# Side-chain replacements in an antibody Fv designed against Elongin-B

Target, Elongin-B (residues cited without a prefix): MTQSYQDVFLMIRRHKTTIFTDAKESSTVFELKRIVEGILKRPPDEQRLYKDKQLLDEDGKTLGECGFTSQTARPQAPATVVLDLYS

Starting Fv (heavy chain H: and light chain L:, each numbered sequentially): VH: EVQLQQSGGELAKPGASVKMSCKSSGYTFTYYRMHWAKQAAGAGLEWIGYINPRNGAAAYNAAFKGKATLAADKSSSTAYMAAAALTSEDSAVYYCARLSMPRMKYWGQGTTLTVSS VL: DVLMTQAPLTLPVSLGDQASISCRSSQAVEDMFGISFLEWYLQKPGQSPALLIYKASNRHSGVPDRFSGSGSGTDFTLKISRVEAEDLGVYYCFQNLNEIFTFGGGTKLEIK

Computed backbone of the complex, before any changes:
Amino acid sequence: MTQSYQDVFLMIRRHKTTIFTDAKESSTVFELKRIVEGILKRPPDEQRLYKDKQLLDEDGKTLGECGFTSQTARPQAPATVVLDLYS
Amino acid sequence: EVQLQQSGGELAKPGASVKMSCKSSGYTFTYYRMHWAKQAAGAGLEWIGYINPRNGAAAYNAAFKGKATLAADKSSSTAYMAAAALTSEDSAVYYCARLSMPRMKYWGQGTTLTVSS
Amino acid sequence: DVLMTQAPLTLPVSLGDQASISCRSSQAVEDMFGISFLEWYLQKPGQSPALLIYKASNRHSGVPDRFSGSGSGTDFTLKISRVEAEDLGVYYCFQNLNEIFTFGGGTKLEIK
């Protein structure tokens, strides 16, 4: 499998739910929330995404700026993103 | 630049209704809830509720259920707050704001409502 | 709804004094990782509220380092190390953990 150095592979986890998805290092946190919305039907404003127990609290930050790299977020070893939904 | 521009001040008689607006720019209106807050003269801030412009869903502080109605118009990127059966206790400055994210905060300039006989 | 209680209601100071404002919530305002969804605002006369502190202890962009927030769980504190004239106004704590948000009652910082 050929992986672009721009691609990051993610495992998004909430309780018993796991979503596998890919994105770009240049994708924003908000764009990732839009992917989650498409799957779970919960709008970005109700989502909290975490990397390493730290809240990703700037929707405009890129995944690369948050520390996701193509070297550490690979198809066979995706990086973990924890999702919390609040209401 | 994100901006929330609120409608001008209102004078109303007891028993009347009012509808005030909050026009947003500098972001995609449907991506974020719009929150509303009340501040009576000499009093603190009270959270009224939010409207989700994407789907029209709203939630309210229990104290404002039956008093305030929140709405949004996607085509004009404008949120609305309406209040009916006005009394002098409804006299206040009303703010719209984006408040959901811990650090991405934007406030309108406020709309003053004065209810007097 | 989560009740937010501030103390004191009015805090008279001299310029250059330290100031300390407390905020207590009726239930914890922490997420699954212990992050407090607790914010501090300053509202100057005639202005909209301005964010000072988010996540209990993080200063918002442009906020001077004389402002510091601390606390967790249900007990939070805002401190100003040396009060300046531009710091005068009403301070609010604010929780935004769940769907229903709540402001504290406010603390007016004023000159003695």

All structures and binding outcomes here are predictions from a computational model of the interface, and none has been measured.

Trial 1. H:P102S, L:E30L, L:M32I and L:L97F are applied to the starting design, the initial reference. H:Pro102 rests on Leu55, L:Met32 contacts Asp84, the L:Leu97 backbone hydrogen-bonds to Arg48, and L:Glu30 has no stable partner. The set is computed to be unfavorable and is dropped. Those contacts fade, as does the salt bridge from H:Arg33 to Asp45. Serine may loosen CDR-H3, although any of the replacements could contribute.

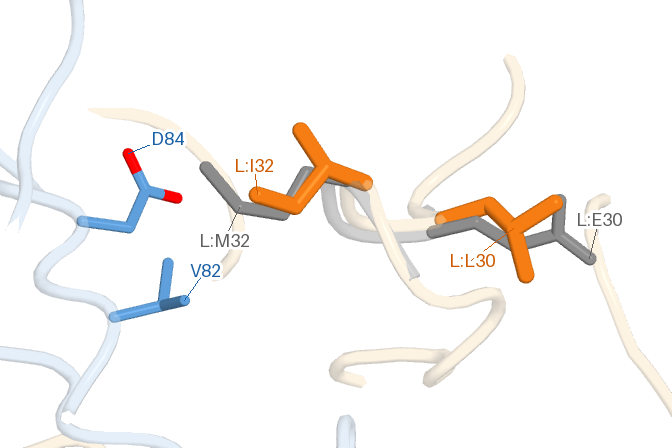
L:M32I and L:E30L with Val82 and Asp84, showing old side chains in gray, new ones in orange and target residues in blue. Here and below, any dashes link polar atoms that lie close in one sampled model; the text follows the consensus of the predictions, so the two can differ.

Trial 2. H:N52R changes a CDR-H2 residue with no lasting contact, while H:P102H replaces the proline against Leu55. A predicted loss leaves the reference unchanged. H:Arg52 forms a salt bridge with Glu46, and H:His102 hydrogen-bonds to Tyr86 and the Gln47 backbone. However, H:Arg103 stops packing against Asp57 and Glu58, suggesting that rearranging CDR-H3 costs more than the new bonds return.

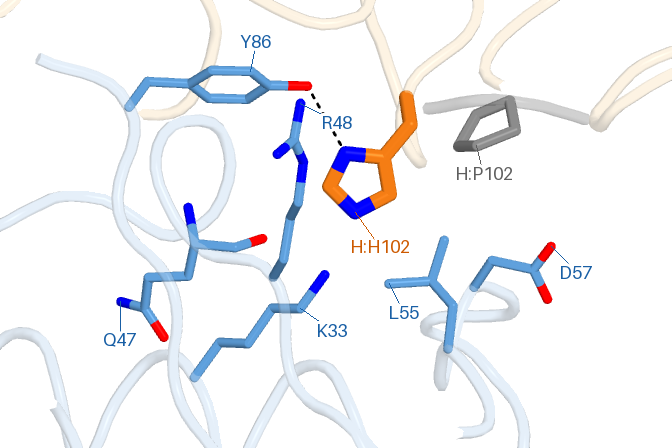
H:P102H with Gln47, Arg48, Leu55 and Tyr86.

Trial 3. H:P102L accompanies L:D31E, L:M32V and L:F33Y in CDR-L1. H:Pro102 touches Leu55, L:Asp31 hydrogen-bonds to Tyr50, L:Met32 meets Asp84, and L:Phe33 lies against Tyr50, Lys53 and Val82. The combination is computed to be unfavorable and is discarded. L:Glu31 preserves the hydrogen bond, but L:Tyr33 loses Val82 and L:Val32 loses Asp84. H:Leu102 moves against Asp57 and Asp59, plausibly poor neighbors for a hydrocarbon side chain.

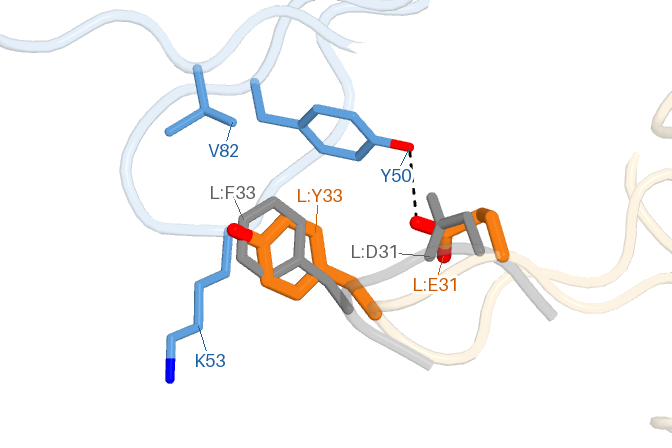
L:F33Y and L:D31E with Tyr50, Lys53 and Val82.

Trial 4. L:M32L alters the side chain against Asp84, and L:L97V the CDR-L3 residue whose backbone bonds to Arg48. The pair gives a predicted loss and is not kept. L:Leu32 still contacts Asp84, whereas L:Val97 only grazes Arg48 and Tyr86. The missing backbone bond is a possible cause, since a side chain can affect how its own backbone is presented.

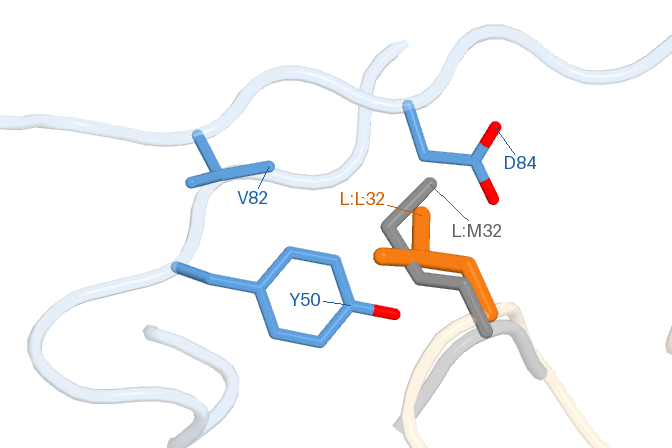
L:M32L with Tyr50, Val82 and Asp84.

Trial 5. H:N52R is paired with L:M32H. H:Asn52 has no consistent partner, and L:Met32 lies against Asp84. The pair is computed to be favorable, and this design becomes the reference. H:Arg52 makes a salt bridge with Glu46 on a target helix, while L:His32 maintains the Asp84 contact. Elsewhere, L:Ile35 reaches Gln54 and L:Glu99 hydrogen-bonds to Tyr86. Both new side chains plausibly suit their acidic neighbors, but trial 2 shows that H:Arg52 does not ensure a predicted gain.

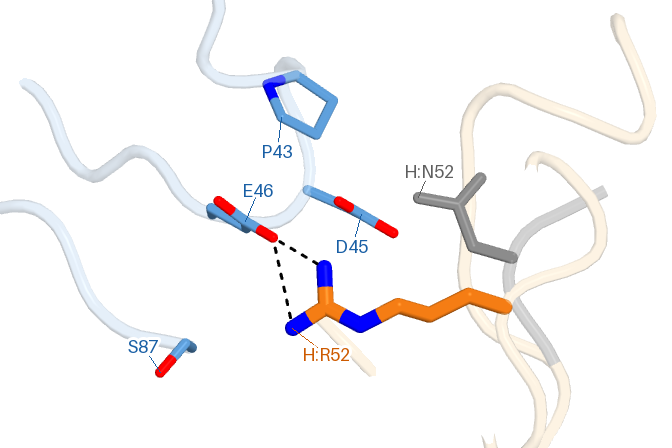
H:N52R with Pro43, Asp45, Glu46 and Ser87.

Trial 6. The replacements are H:Y32W, H:Y50F, L:D31S and L:I35V. H:Tyr32 touches Phe30 and hydrogen-bonds to Asp59, and H:Tyr50 skims Ser87. L:Asp31 bonds to the target's Tyr50, which L:Ile35 covers along with Gln54 and Leu55. A large predicted loss follows, and the reference stands. H:Trp32 contacts Phe30 and Asp45 but lacks the Asp59 bond, L:Ser31 retains only its hydrogen bond, and L:Val35 hardly reaches the target. Removing the H:Tyr32 hydroxyl and thinning the CDR-L1 packing may both matter.

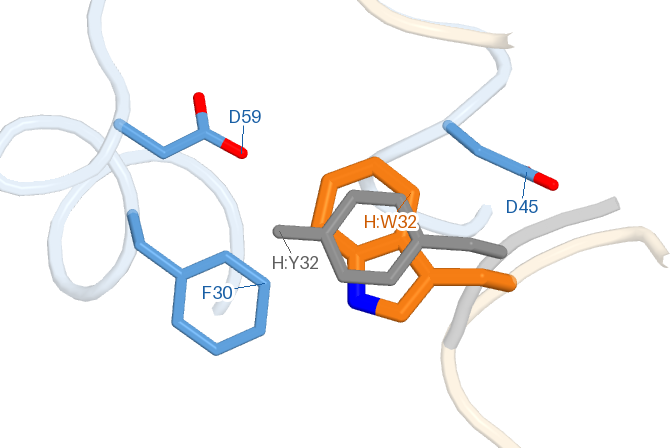
H:Y32W with Phe30, Asp45 and Asp59.

Trial 7. H:P102S and L:H32E replace the residues against Leu55 and Asp84, respectively. They are computed to be unfavorable and are set aside. H:Ser102 only brushes Asp57 and Asp59, and L:Glu32 finds no stable partner. Repulsion between glutamate and Asp84 is a likely factor, alongside the removal of proline's backbone constraint.

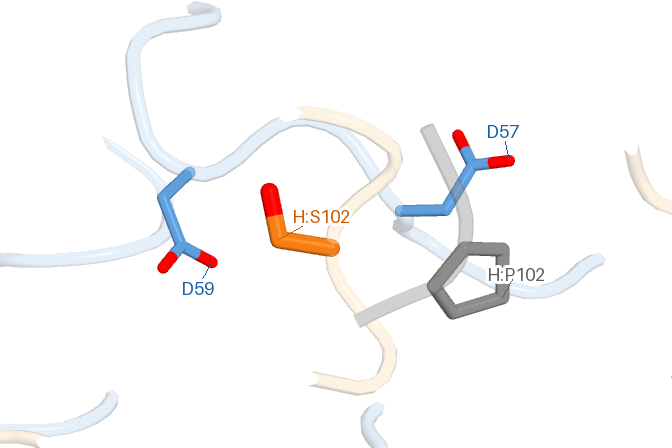
H:P102S with Asp57 and Asp59, the earlier binder superimposed on the new pose.

Trial 8. L:K55R changes the CDR-L2 lysine salt-bridged to Asp57, and L:E99P the glutamate that touches and hydrogen-bonds to Tyr86. The outcome is a predicted loss, so neither is retained. L:Arg55 preserves the salt bridge, but L:Pro99 gives up Tyr86, and H:Pro102 slips off Leu55. Because the charge pair survives, the proline in CDR-L3 seems the likelier cause, though it is not tested alone.

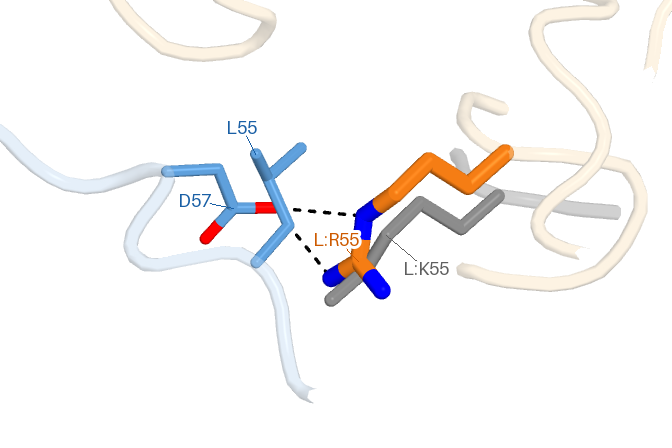
L:K55R with Leu55 and Asp57.

Trial 9. H:P102L is combined with L:F33T. The proline sits on Leu55, and the phenylalanine spans Tyr50, Lys53 and Val82. This design is computed to be strongly unfavorable and is dropped. H:Leu102 stays on Leu55, but L:Thr33 contacts only Tyr50. Threonine is probably too small to cover the surface that the ring occupies, and a new hydrogen bond from L:His32 to Asp84 does not appear to compensate.

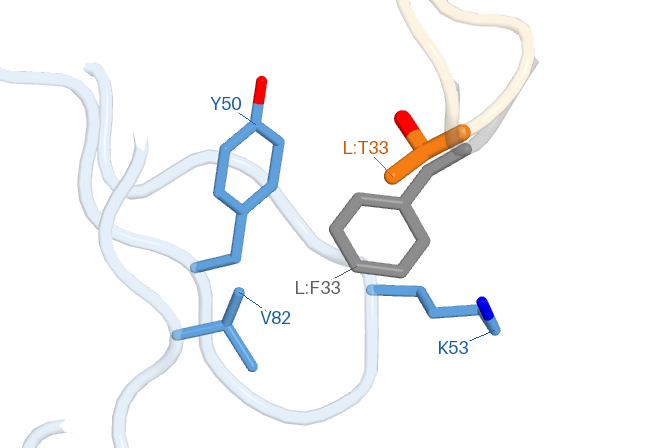
L:F33T with Tyr50, Lys53 and Val82.

Trial 10. H:Y32D, L:D31L, L:F37Y and L:K55R are made together. In the reference, H:Tyr32 engages Phe30 and Asp59, L:Asp31 bonds to Tyr50, L:Phe37 lies on Arg48 and Leu55, and L:Lys55 pairs with Asp57. The predicted loss is large, and the reference is retained. The Fv cannot be placed reliably on the target, so contacts offer no explanation. One possibility is that H:Asp32 is repelled by Asp59 while L:Leu31 forfeits a hydrogen bond.

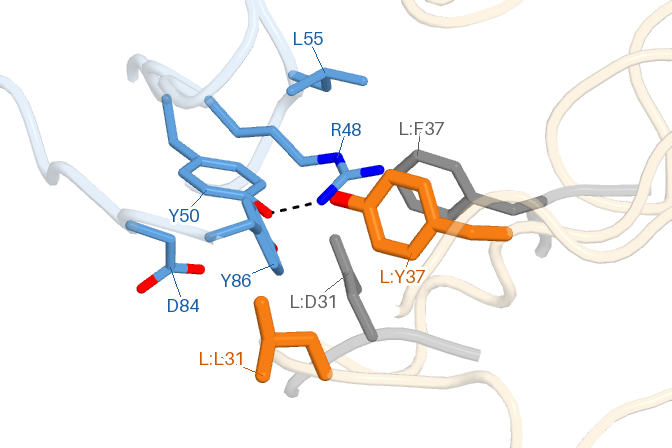
L:F37Y and L:D31L with Arg48, Tyr50 and Leu55.

Trial 11. H:Y31D replaces a CDR-H1 tyrosine that lies against Phe30 and Arg34 and hydrogen-bonds to the latter, while H:M101N replaces a methionine touching Asp57. The pair is computed to be roughly neutral and is not adopted. H:Asp31 keeps Phe30 and forms a salt bridge with Arg34, but H:Asn101 makes only glancing contacts, and L:Glu99 loses Tyr86. The new charge pair may offset the reduced packing, or both effects may be small.

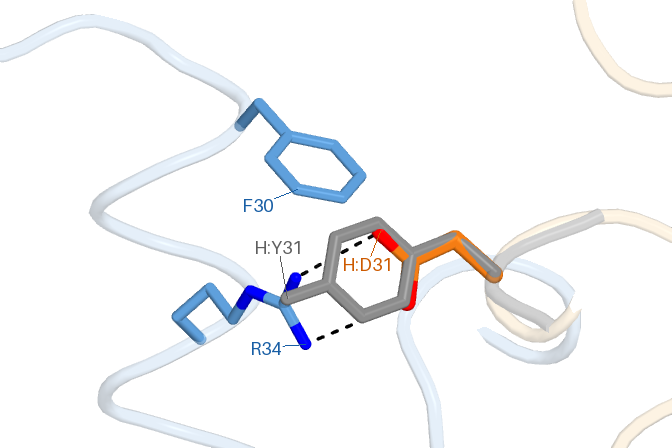
H:Y31D with Phe30 and Arg34.

Trial 12. H:Y31D is joined by H:R54F, H:L99F and L:H32R. Beforehand, H:Tyr31 contacts Phe30 and Arg34, H:Arg54 touches Pro43, L:His32 touches Asp84, and H:Leu99 has no lasting contact. The set yields a predicted gain and defines the new reference. Salt bridges link H:Asp31 to Arg34 and L:Arg32 to Asp84. H:Phe99 reaches Tyr86, and H:Met101 shifts from Asp57 to Arg48, Leu55 and Tyr86, while H:Phe54 merely skims Glu37 and Pro43. Charge matching and packing around Tyr86 probably help, but no single replacement can be credited.

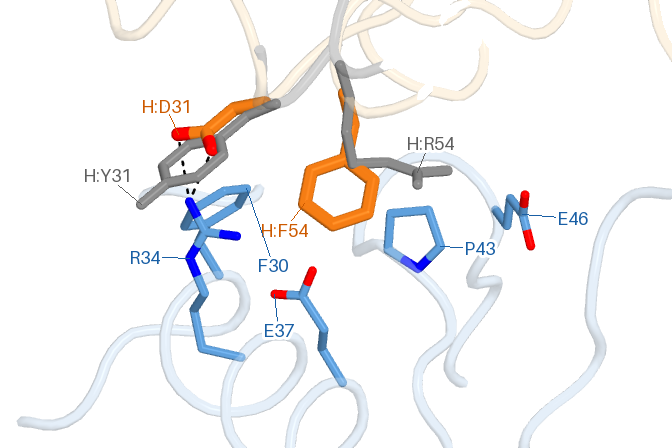
H:Y31D and H:R54F with Phe30, Arg34, Glu37 and Pro43.

Trial 13. L:F37L replaces the ring against Arg48 and Leu55, and L:L97V the leucine whose backbone bonds to Arg48. The pair is computed to be unfavorable, leaving the reference in place. L:Leu37 scarcely reaches the ring's former partners, L:Val97 has no stable contact, and H:Phe99 loses Tyr86. The smaller side chains likely give less support around Arg48 on the target's strand.

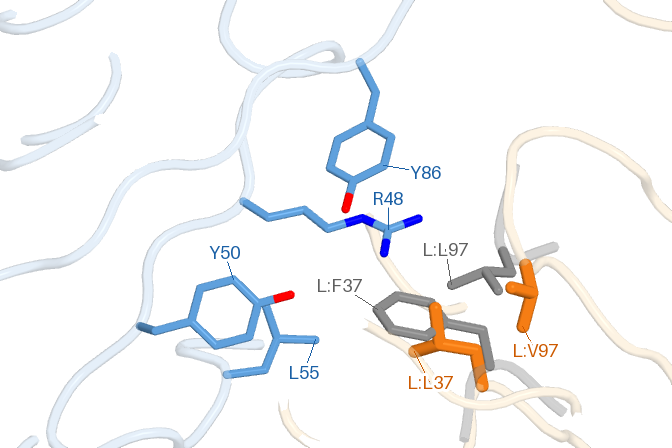
L:F37L and L:L97V with Arg48, Tyr50, Leu55 and Tyr86.

Trial 14. L:Y54H changes a framework residue lightly touching Asp57 and Glu58, and L:N98S a CDR-L3 residue grazing Tyr86. A predicted loss results, and both are discarded. L:His54 and L:Ser98 remain in marginal contact with Asp57 and Tyr86, respectively. L:Glu99 leaves Ser87 while H:Tyr32 gains packing against Phe30. These small shifts do not clearly explain the outcome.

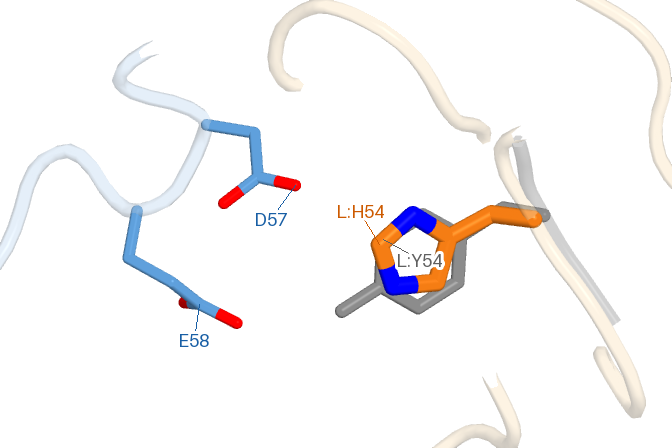
L:Y54H with Asp57 and Glu58.

Trial 15. L:R32T and L:F37S replace the arginine paired with Asp84 and the phenylalanine on Arg48 and Leu55. They are computed to be strongly unfavorable and are not carried forward. L:Thr32 disengages, L:Ser37 trades packing for a hydrogen bond to Arg48, and H:Phe99 loses Tyr86. L:Asp31 acquires a salt bridge with Arg48, but the new polar contacts apparently cannot substitute for the ring and the Asp84 charge pair together.

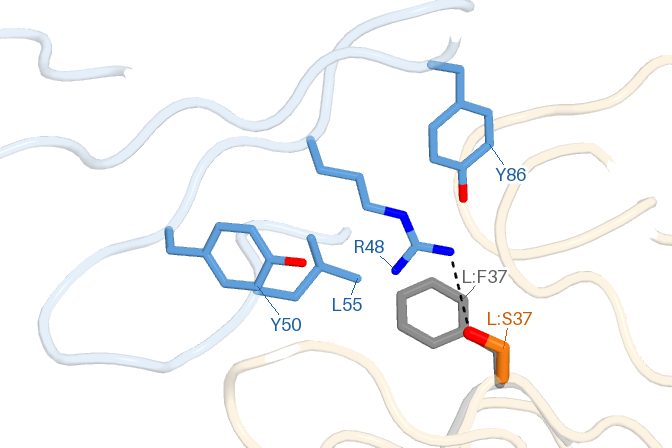
L:F37S with Arg48, Tyr50, Leu55 and Tyr86.

Trial 16. H:R33A is made with H:M101I. H:Arg33 hydrogen-bonds to Asp45 through its own backbone and also bonds to the Asp45 backbone, while H:Met101 contacts Arg48, Leu55 and Tyr86. The result is a predicted gain, and both replacements enter the reference. H:Ala33 retains the bond made by its backbone. H:Ile101 lies against Asp45, Gln47, Arg48 and Tyr86, although the L:Leu97 bond to Arg48 is lost. Trimming the arginine may make room for isoleucine near Asp45, so the replacements could depend on each other.

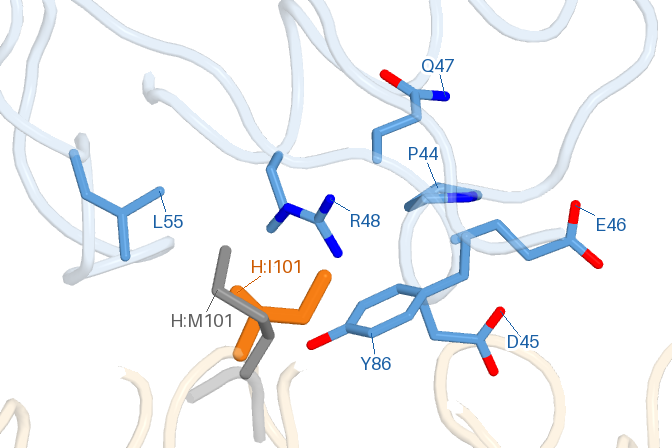
H:M101I with Asp45, Gln47, Arg48, Leu55 and Tyr86.

Trial 17. H:N55D changes a CDR-H2 residue without a stable partner, and H:P102H the proline now resting on Leu55 and Asp57. With a large predicted loss, the pair is dropped. H:Asp55 stays unengaged, and H:His102 hydrogen-bonds to Tyr86. H:Ile101 moves from Asp45 and Gln47 to Asp57 and Asp59, and H:Tyr32 loses its Asp59 bond. Histidine may reorganize CDR-H3 at the expense of the neighboring isoleucine.

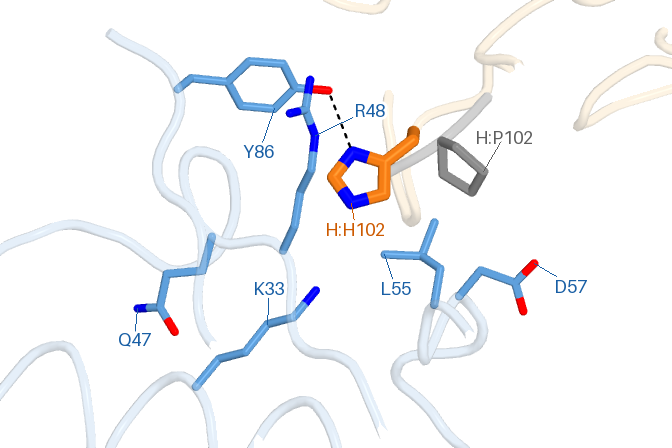
H:P102H with Gln47, Leu55, Asp57 and Tyr86.

Trial 18. H:P102H is paired with L:L97F. The proline contacts Leu55 and Asp57, and the leucine brushes Arg48 and Tyr86. The design is computed to be strongly unfavorable, and the reference holds. H:His102 contacts Arg48 and Leu55 and bonds to Tyr86, and L:Phe97 meets Arg48. H:Ile101 again moves to Asp57 and Asp59, leaving Asp45, Gln47 and Arg48. The same displacement with a different accompanying replacement points to histidine as the probable cause.

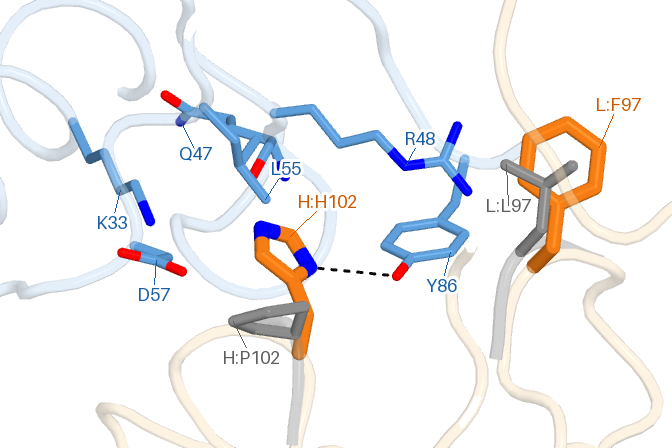
H:P102H and L:L97F with Arg48, Leu55, Asp57 and Tyr86.

The best design overall comes from trial 16 and shows a large predicted gain over the start. It carries H:Y31D, H:R33A, H:N52R, H:R54F, H:L99F, H:M101I and L:M32R, and its interface is modelled with confidence.

Final Fv: VH: EVQLQQSGGELAKPGASVKMSCKSSGYTFTDYAMHWAKQAAGAGLEWIGYIRPFNGAAAYNAAFKGKATLAADKSSSTAYMAAAALTSEDSAVYYCARFSIPRMKYWGQGTTLTVSS VL: DVLMTQAPLTLPVSLGDQASISCRSSQAVEDRFGISFLEWYLQKPGQSPALLIYKASNRHSGVPDRFSGSGSGTDFTLKISRVEAEDLGVYYCFQNLNEIFTFGGGTKLEIK

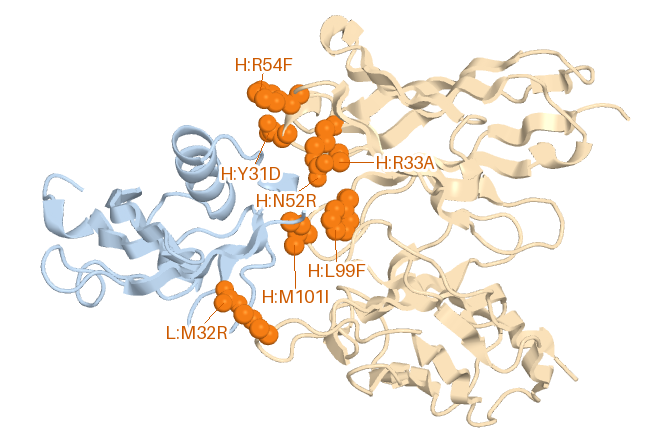
The final complex, with Elongin-B in pale blue, the Fv in pale orange and side chains that differ from the start as orange spheres.

Against Elongin-B, the predictions favor complementary charges around a well-packed center. Basic side chains suit the acidic sites: H:Arg52 for Asp45 and Glu46, H:Arg103 for Glu58, L:Lys55 for Asp57, and L:Arg32 for Asp84. H:Asp31 supplies the opposite charge for Arg34. At the center they favor aromatic and aliphatic residues, with L:Phe33 and L:Ile35 around Tyr50, L:Phe37 on Arg48 and Leu55, and H:Phe99 and H:Ile101 against Tyr86. H:Tyr32 and L:Asp31 provide hydrogen bonds to Asp59 and Tyr50, while the small H:Ala33 suffices for a backbone bond to Asp45.

The predictions disfavor shrinking the CDR-L1 packing residues, putting an acidic or aliphatic side chain in place of L:Arg32, and replacing H:Tyr32. They also favor keeping H:Pro102, since serine, leucine and histidine there always accompany a predicted loss, even when new hydrogen bonds form. Because every trial combines replacements, these preferences are inferences, but together they favor adding charge pairs while preserving the central packing and the proline in CDR-H3.